# Editing a minibinder against a Bacteroides mobilization protein

Target, a mobilization protein from Bacteroides: MRNYSSGYTVQIDSTDKQEHRIRLITQLENCTNHIRSLQERLRSDITKLKPIELERLLDDYRAEQIRYDNLSRELDGHNTAAKTAAAKERWRKQNRDRRKKLHY

Starting binder, 88 residues: MSERIDRRKLRELLEKLGKLEYIVKNKKKRKGISDDDLMEIVLQLFREVNEIISSDDSKIKDEAKDITDRLLDLLVEIADRKRRRRRR

Computed backbone of the complex, before any changes:
Amino acid sequence: MRNYSSGYTVQIDSTDKQEHRIRLITQLENCTNHIRSLQERLRSDITKLKPIELERLLDDYRAEQIRYDNLSRELDGHNTAAKTAAAKERWRKQNRDRRKKLHY
Amino acid sequence: MSERIDRRKLRELLEKLGKLEYIVKNKKKRKGISDDDLMEIVLQLFREVNEIISSDDSKIKDEAKDITDRLLDLLVEIADRKRRRRRR
Repeated sequence: MRNYSSGYTVQIDSTDKQEHRIRLITQLENCTNHIRSLQERLRSDITKLKPIELERLLDDYRAEQIRYDNLSRELDGHNTAAKTAAAKERWRKQNRDRRKKLHY
Repeated sequence: MSERIDRRKLRELLEKLGKLEYIVKNKKKRKGISDDDLMEIVLQLFREVNEIISSDDSKIKDEAKDITDRLLDLLVEIADRKRRRRRR
């Protein structure tokens, strides 16, 4: 339903799905960079932080972890839907080792 | 020589970290250990690992960074528990 916030439903199926997938990947990359930056700041500053500053940084870190999980789940759902349309024949060849993270 | 001392300290830190992760994940409160006490213990381990993380040995450096990531996860869990308790 997120795709209808603008009130238009003019959609070219594969192109729009590809653009949405790219946006999700970009957002995941930005989220990962933010998490890494928070980790580095905490590593370097943790013994110098006042309790309220530490609590605020830990809150930010947790919020970004949750955001990462939400984006990851949305990307996995997007990938599954795209593969279902294209991979009906490939389901017979399913690989049991599909636990690797999806990138892109 | 200092590399051997760092590896021993790293091993000791990993053991302490594993015990602490068990205590934090245990739903039952451990015998009078408050969330503030747990927070202080995690911060002390942070100080100890920071002494090693400047090591010239890249393998020791990488393992020390992994320990800090696990310590950060513990801090987040403890802070979340403290926040829930303050609301009640």

The site is helical, with the target's Leu42, Ile46, Leu58 and Tyr61 lying among charged residues such as Arg43, Asp59 and Arg62. The binder meets it with helices 2 and 3. Every structure and binding effect here is a computed estimate, presumably reasonable but never measured. Below, residues belong to the binder unless marked as the target's.

## Design 1: Leu72 to Phe, Leu75 to Phe, Arg83 to Lys

On helix 3, Leu72 touches target Gln39, Leu42 and Tyr61, Leu75 meets target Leu58, and Arg83 pairs with target Asp59. How do two rings and a lysine fare?

Result: Predicted binding is reduced relative to the start. No reliable pose emerges, though the rings may crowd the interface.

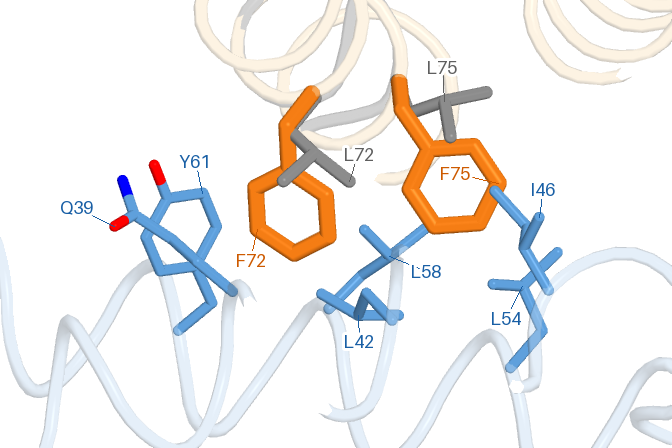
Leu72 to Phe and Leu75 to Phe near target Leu42, Leu58 and Tyr61, with old side chains gray, new ones orange and target residues blue. In every panel, a dashed line is a polar contact in that particular model; the description keeps to bonds found in a majority of the models.

## Design 2: Ile53 to Val, Leu72 to Val, Asp73 to Glu

Loop residue Ile53 grazes target Arg43, Leu72 lies against target Leu42 and its neighbors, and Asp73 hydrogen-bonds to target Gln65. Do conservative edits matter?

Result: The design scores below the start and cannot be placed confidently. The shorter valines may leave gaps.

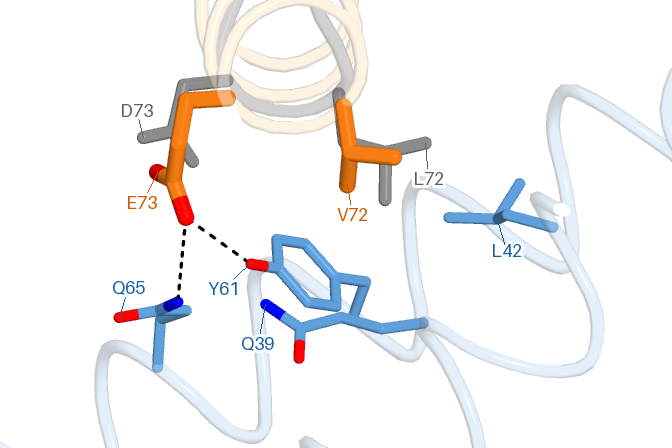
Leu72 to Val and Asp73 to Glu near target Leu42, Tyr61 and Gln65.

## Design 3: Arg47 to Asp, Thr68 to Arg, Asp80 to Ser

Arg47 contacts target Thr47, Thr68 hydrogen-bonds to target Arg43, and Asp80 forms a salt bridge with target Arg62. What does rearranging charges do?

Result: The predicted effect is negative, and the pose uncertain. Repulsion between Arg68 and target Arg43 could contribute.

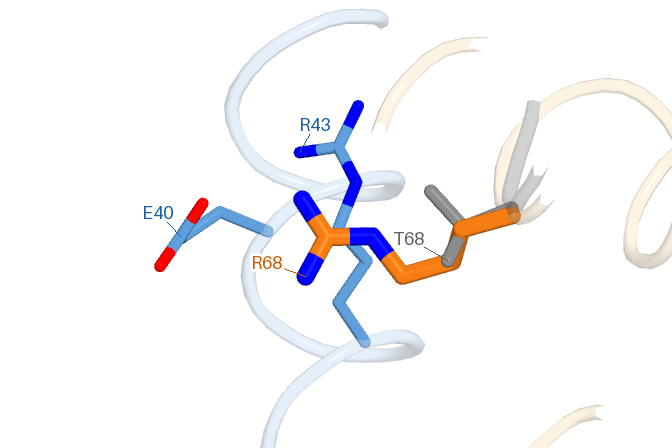
Thr68 to Arg, overlaid on the earlier pose near target Glu40 and Arg43.

## Design 4: Leu43 to Tyr, Arg47 to Ser, Thr68 to Val

The outgoing residues touch target Ile46, Thr47 and Arg43, respectively. What happens when all three change?

Result: Predicted binding is reduced, with no dependable pose to explain why. Tyrosine may be too bulky, and valine lacks threonine's hydroxyl.

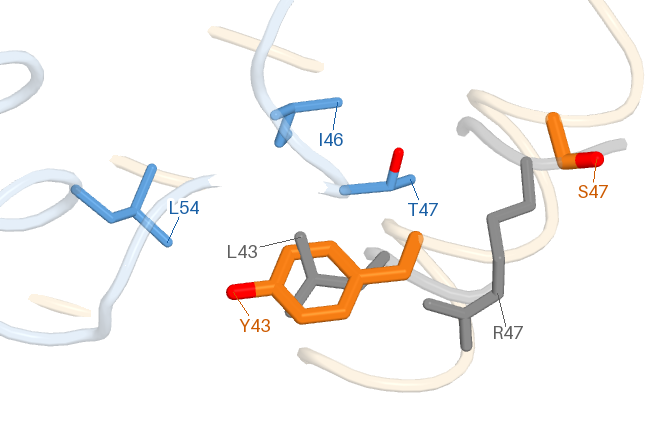
Leu43 to Tyr and Arg47 to Ser near target Ile46, Thr47 and Leu54.

## Design 5: Ala79 to Leu

Ala79, on helix 3, only just reaches target Leu58. What does a longer side chain do?

Result: Predicted binding is greatly improved, making this the current lead. Leu79 rests against target Glu55 and Leu58, probably filling empty space. Elsewhere, Phe46 and Ile53 gain packing against target Arg43, and Asp69 against target Gln39.

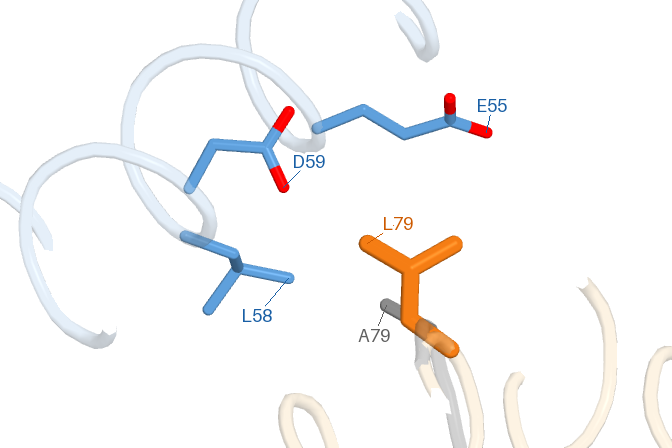
Ala79 to Leu near target Glu55, Leu58 and Asp59.

## Design 6: Phe46 to Val, Asn50 to His, Ile53 to Glu

All three original residues meet target Arg43, Asn50 by hydrogen-bonding to its backbone. Phe46 also covers target Ile46. How does this cluster respond?

Result: The design scores far below the current lead. Val46 holds only target Ile46, His50 and Glu53 scarcely reach target Arg43, and Thr68 loses its hydrogen bond. Loosening around that arginine is the likely cause.

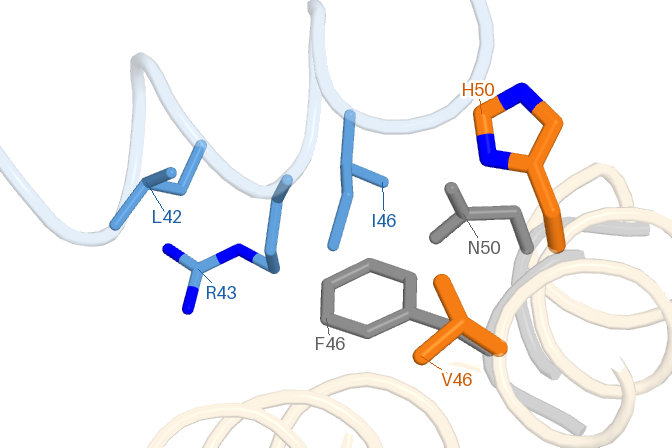
Phe46 to Val and Asn50 to His near target Leu42, Arg43 and Ile46.

## Design 7: Ile53 to Trp, Asp73 to Asn, Arg83 to Tyr

Ile53 leans on target Arg43, Asp73 hydrogen-bonds to target Tyr61 and Gln65, and Arg83 bridges target Glu55 and Asp59. What comes of more bulk and fewer charges?

Result: Expected affinity is sharply reduced, and no trustworthy pose remains. Tyrosine's inability to form Arg83's salt bridges may contribute.

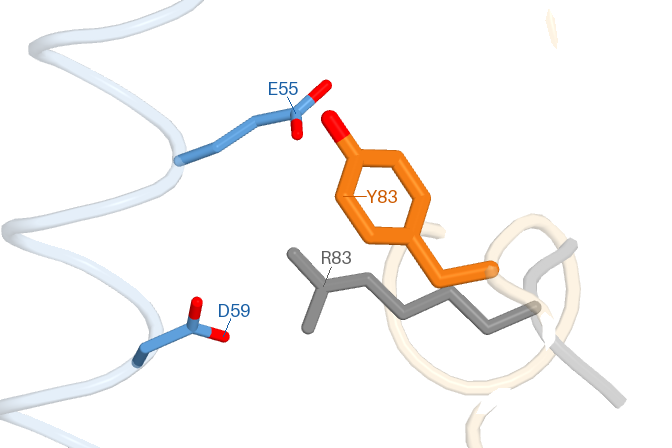
Arg83 to Tyr, overlaid on the earlier pose near target Glu55 and Asp59.

## Design 8: Asp69 to Tyr

On helix 3, Asp69 touches target Gln39 and forms a salt bridge with target Arg43. How does a ring compare?

Result: The predicted effect is negative. Tyr69 still meets target Gln39, but the bridge and Thr68's hydrogen bond disappear. Those losses need not be the cause, since the ring itself may fit poorly.

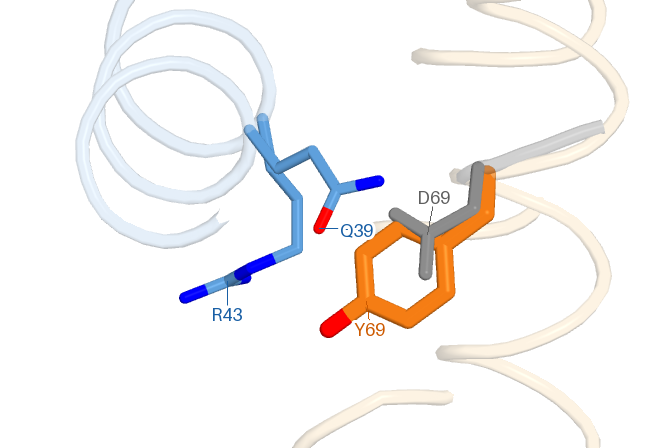
Asp69 to Tyr near target Gln39 and Arg43.

## Design 9: Ile67 to Tyr

Ile67 sits on helix 3 without lasting target contact. Does tyrosine make a difference?

Result: Predicted binding is essentially unchanged, probably because Tyr67 also stays clear of the target. The edit is not kept.

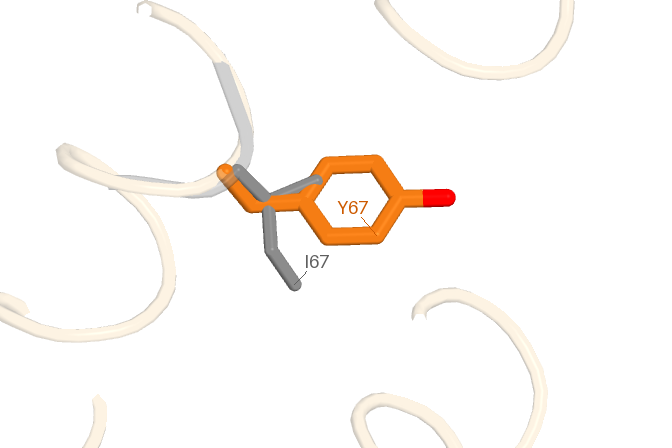
Ile67 to Tyr, with no target residue close enough to draw.

## Design 10: Phe46 to Asn

From helix 2, Phe46 covers target Arg43 and Ile46. What does a small polar residue do here?

Result: Predicted binding is greatly reduced. Asn46 merely brushes target Ile46, suggesting that this patch needs a nonpolar partner.

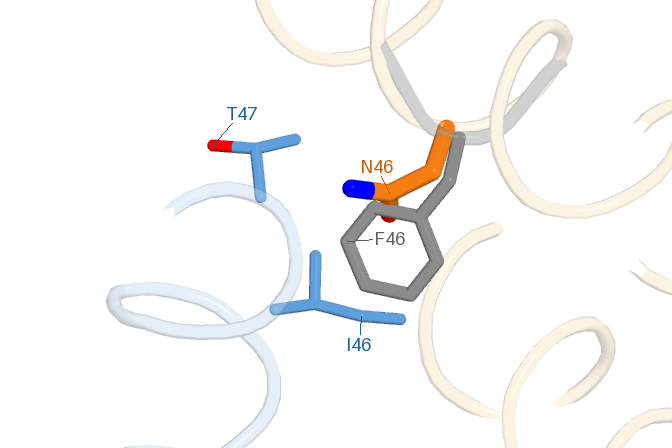
Phe46 to Asn near target Ile46 and Thr47, with the old binder overlaid on the new pose.

## Design 11: Leu43 to Ile, Arg47 to Ser, Asp80 to Gln

Leu43 contacts target Ile46, Arg47 meets target Thr47, and Asp80 pairs with target Arg62. What follows from reshaping one and neutralizing two?

Result: The design scores above the current lead and replaces it. Ile43 and Gln80 retain their packing, though the salt bridge goes and Ser47 hardly reaches the target. These contacts do not explain the gain.

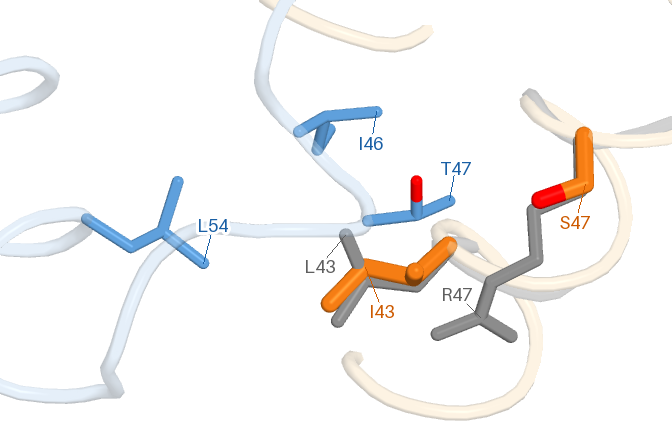
Leu43 to Ile and Arg47 to Ser, overlaid near target Ile46, Thr47 and Leu54.

## Design 12: Leu14 to His, Phe46 to Lys, Ile53 to Glu

Leu14, on helix 1, is outside the interface, while Phe46 and Ile53 share target Arg43. How do polar replacements fare?

Result: They are expected to reduce affinity. The pose shifts, with Lys46 bonding to the backbone of target Arg43 while Asn50, Thr68 and Asp73 lose hydrogen bonds. Glu53 loses contact, and Asp36 approaches target Glu55, possibly adding repulsion.

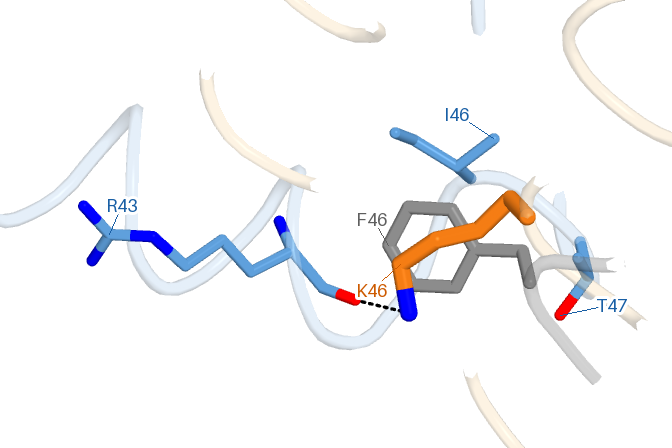
Phe46 to Lys near target Arg43, Ile46 and Thr47.

## Design 13: Ile53 to Glu

Ile53 rests against target Arg43. What if it offers that arginine an opposite charge?

Result: Predicted binding is reduced. A salt bridge forms, but the pose shifts. Isoleucine's nonpolar packing seems worth more than the charge pair.

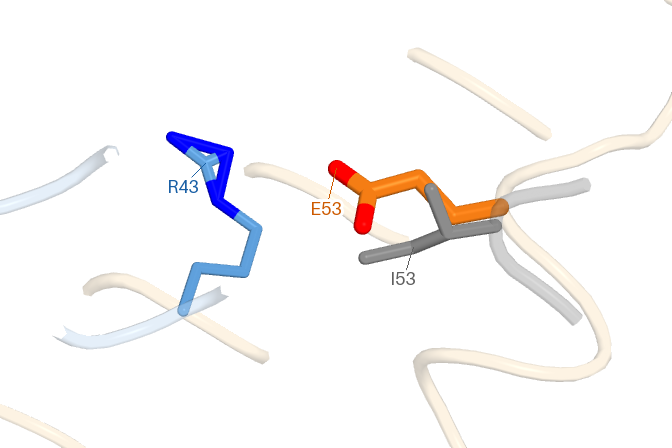
Ile53 to Glu near target Arg43.

## Design 14: Phe46 to Val, Lys65 to Glu, Asp69 to Gln

Phe46 presses against target Arg43, Lys65 grazes it, and Asp69 forms a salt bridge with it. What is the combined effect?

Result: The predicted effect is positive, and this becomes the current lead. In a shifted pose, Val46 touches target Arg43 and Ile46, and Asn50 gains packing and another hydrogen bond with that arginine. This may outweigh losing the salt bridge and Thr68's hydrogen bond, though no single edit can be credited.

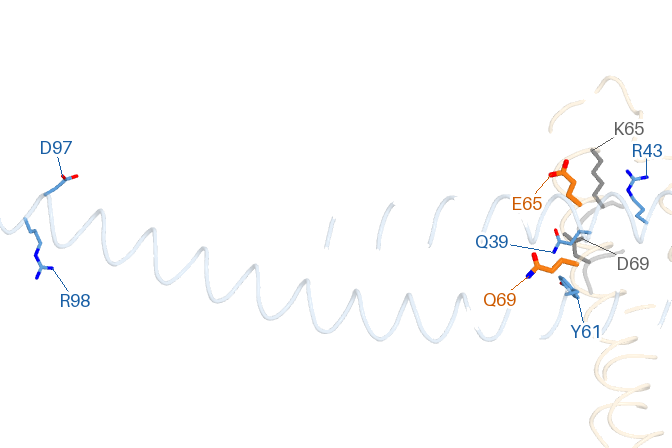
Asp69 to Gln and Lys65 to Glu near target Gln39, Arg43 and Tyr61.

## Design 15: Asn50 to Pro, Ile53 to Ala, Leu79 to Phe

Asn50 and Ile53 hold target Arg43, while Leu79 meets target Glu55 and Leu58. What does editing both patches do?

Result: The design scores below the current lead. Phe79 keeps the same partners, but Pro50 lacks asparagine's hydrogen bonds and Ala53 loses contact. New bonds from Glu65 and Thr68 to target Arg43 apparently cannot compensate.

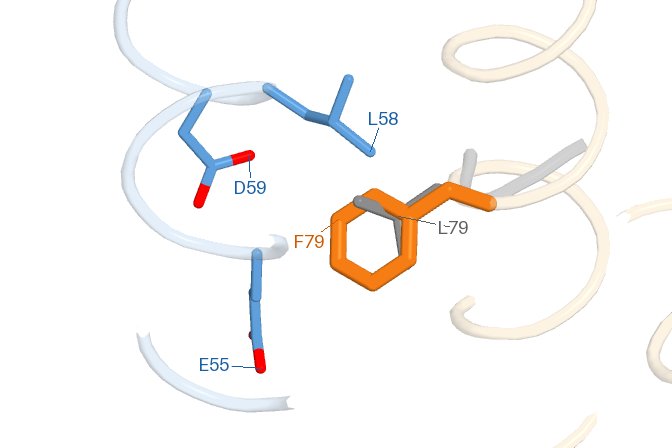
Leu79 to Phe near target Glu55, Leu58 and Asp59.

## Design 16: Val46 to Asp, Val76 to Ile, Gln80 to Tyr

Val46 touches target Arg43 and Ile46, Val76 meets target Leu58, Tyr61 and Arg62, and Gln80 shares that last residue. How do an acid and two larger residues fare?

Result: The predicted effect is strongly negative. Ile76 keeps its partners and Tyr80 hydrogen-bonds to target Asp59, but Asp46 retains only target Ile46. Placing charge against that nonpolar residue is plausibly costly.

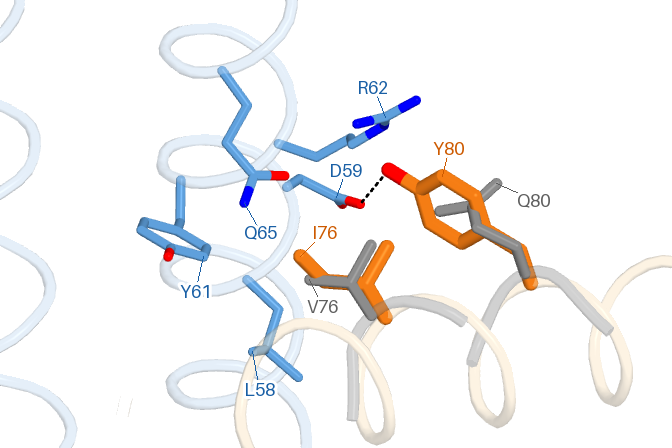
Val76 to Ile and Gln80 to Tyr near target Leu58, Asp59, Tyr61 and Arg62.

## Design 17: Ser47 to Ala, Thr68 to Gly, Leu72 to Val

Ser47 skims target Ile46 and Thr47, Thr68 meets target Arg43, and Leu72 contacts target Gln39, Leu42 and Tyr61. What does trimming them do?

Result: Predicted binding is reduced. The binder docks differently, with Val72 against target Leu42, Arg43 and Ile46, and little contact from Ala47 or Gly68. The larger residues may have held the earlier orientation.

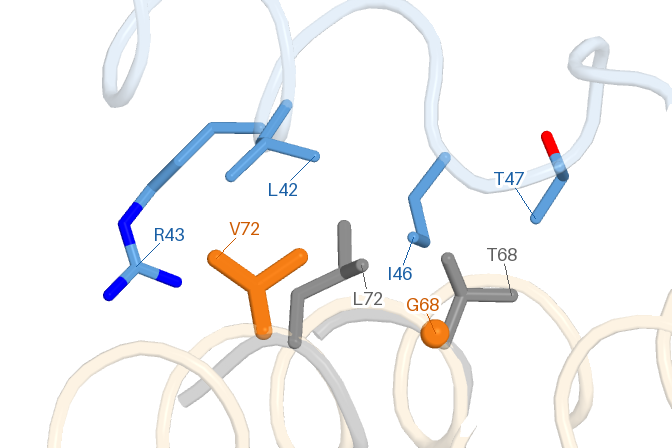
Leu72 to Val and Thr68 to Gly, overlaid near target Leu42, Arg43 and Ile46.

## Design 18: Ser47 to Leu, Gln69 to Phe, Gln80 to Trp

Ser47 and Gln69 make only glancing contacts, while Gln80 lies against target Arg62. What do large hydrophobic residues bring?

Result: The design scores far below the current lead. The new residues touch target Thr47, Gln39 and Arg62, respectively, but Ile43 loses target Leu54. Bulk at these polar spots may disturb the fit.

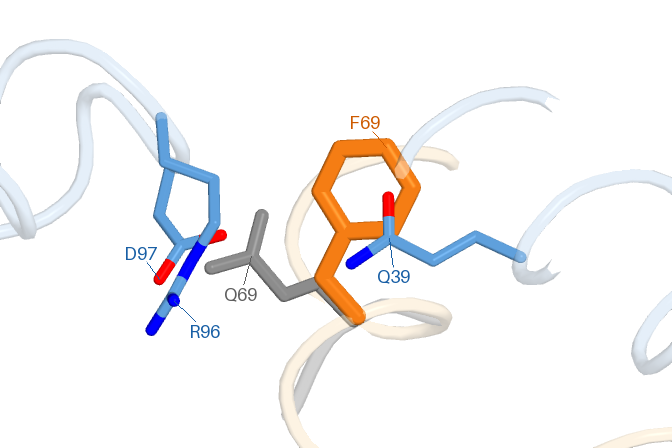
Gln69 to Phe, overlaid near target Gln39, Arg96 and Asp97.

## Design 19: Leu72 to Glu

Leu72 sits among target Gln39, Leu42 and Tyr61. How does a charged residue compare?

Result: It is expected to reduce affinity. Glu72 adds a hydrogen bond to target Gln39 and a salt bridge to target Arg43, but Val46 and Asn50 lose contacts with that arginine. Partly burying a charge probably costs something too.

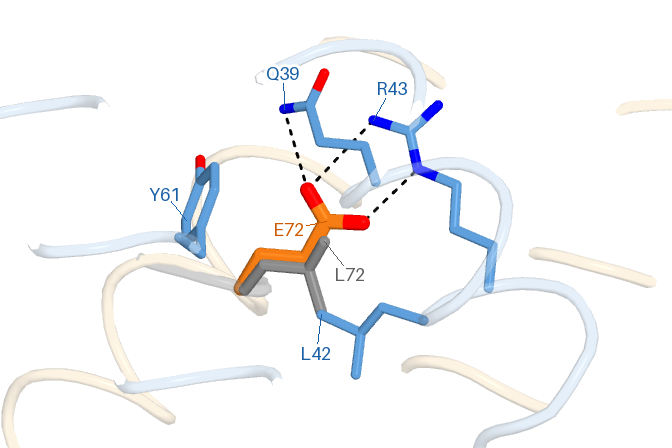
Leu72 to Glu near target Gln39, Leu42, Arg43 and Tyr61.

## The final design and the target's preferences

Design 14 is the best overall, with predicted binding far above the start. It carries Leu43 to Ile, Phe46 to Val, Arg47 to Ser, Lys65 to Glu, Asp69 to Gln, Ala79 to Leu and Asp80 to Gln.

Final sequence: MSERIDRRKLRELLEKLGKLEYIVKNKKKRKGISDDDLMEIVIQLVSEVNEIISSDDSKIKDEAEDITQRLLDLLVEILQRKRRRRRR

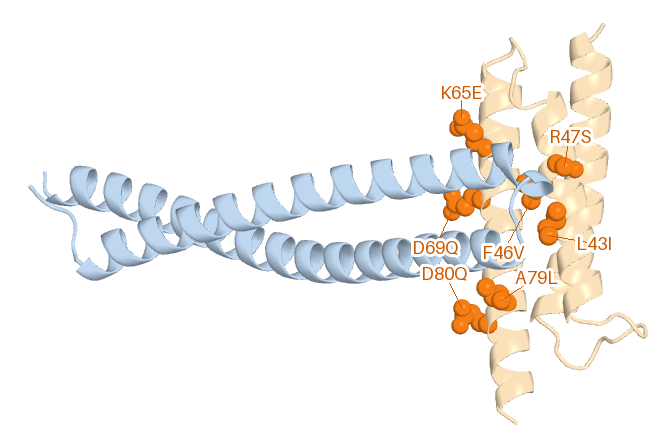
The final complex, with the target pale blue, the binder pale orange and side chains that differ from the start as orange spheres.

The predictions favor aliphatic side chains along the interface: Ile43 and Val46 on target Ile46, Leu72 on target Leu42 and Tyr61, and Leu75, Val76 and Leu79 around target Leu58. Leucine at 79 is the only gain traced to a single edit.

Target Arg43 appears best served by Asn50's hydrogen bonds and packing from Val46, Ile53 and Thr68. The favored design also keeps Asp73 bonding to target Tyr61 and Gln65, Gln80 against target Arg62, and a positive Arg83 facing target Glu55 and Asp59, though none is tested alone.

The predictions disfavor polar residues at 46, aromatic rings at 69, and glutamate at 53 or 72, even when it makes a salt bridge. Rings at 80 are also suspect, although they appear only alongside other edits.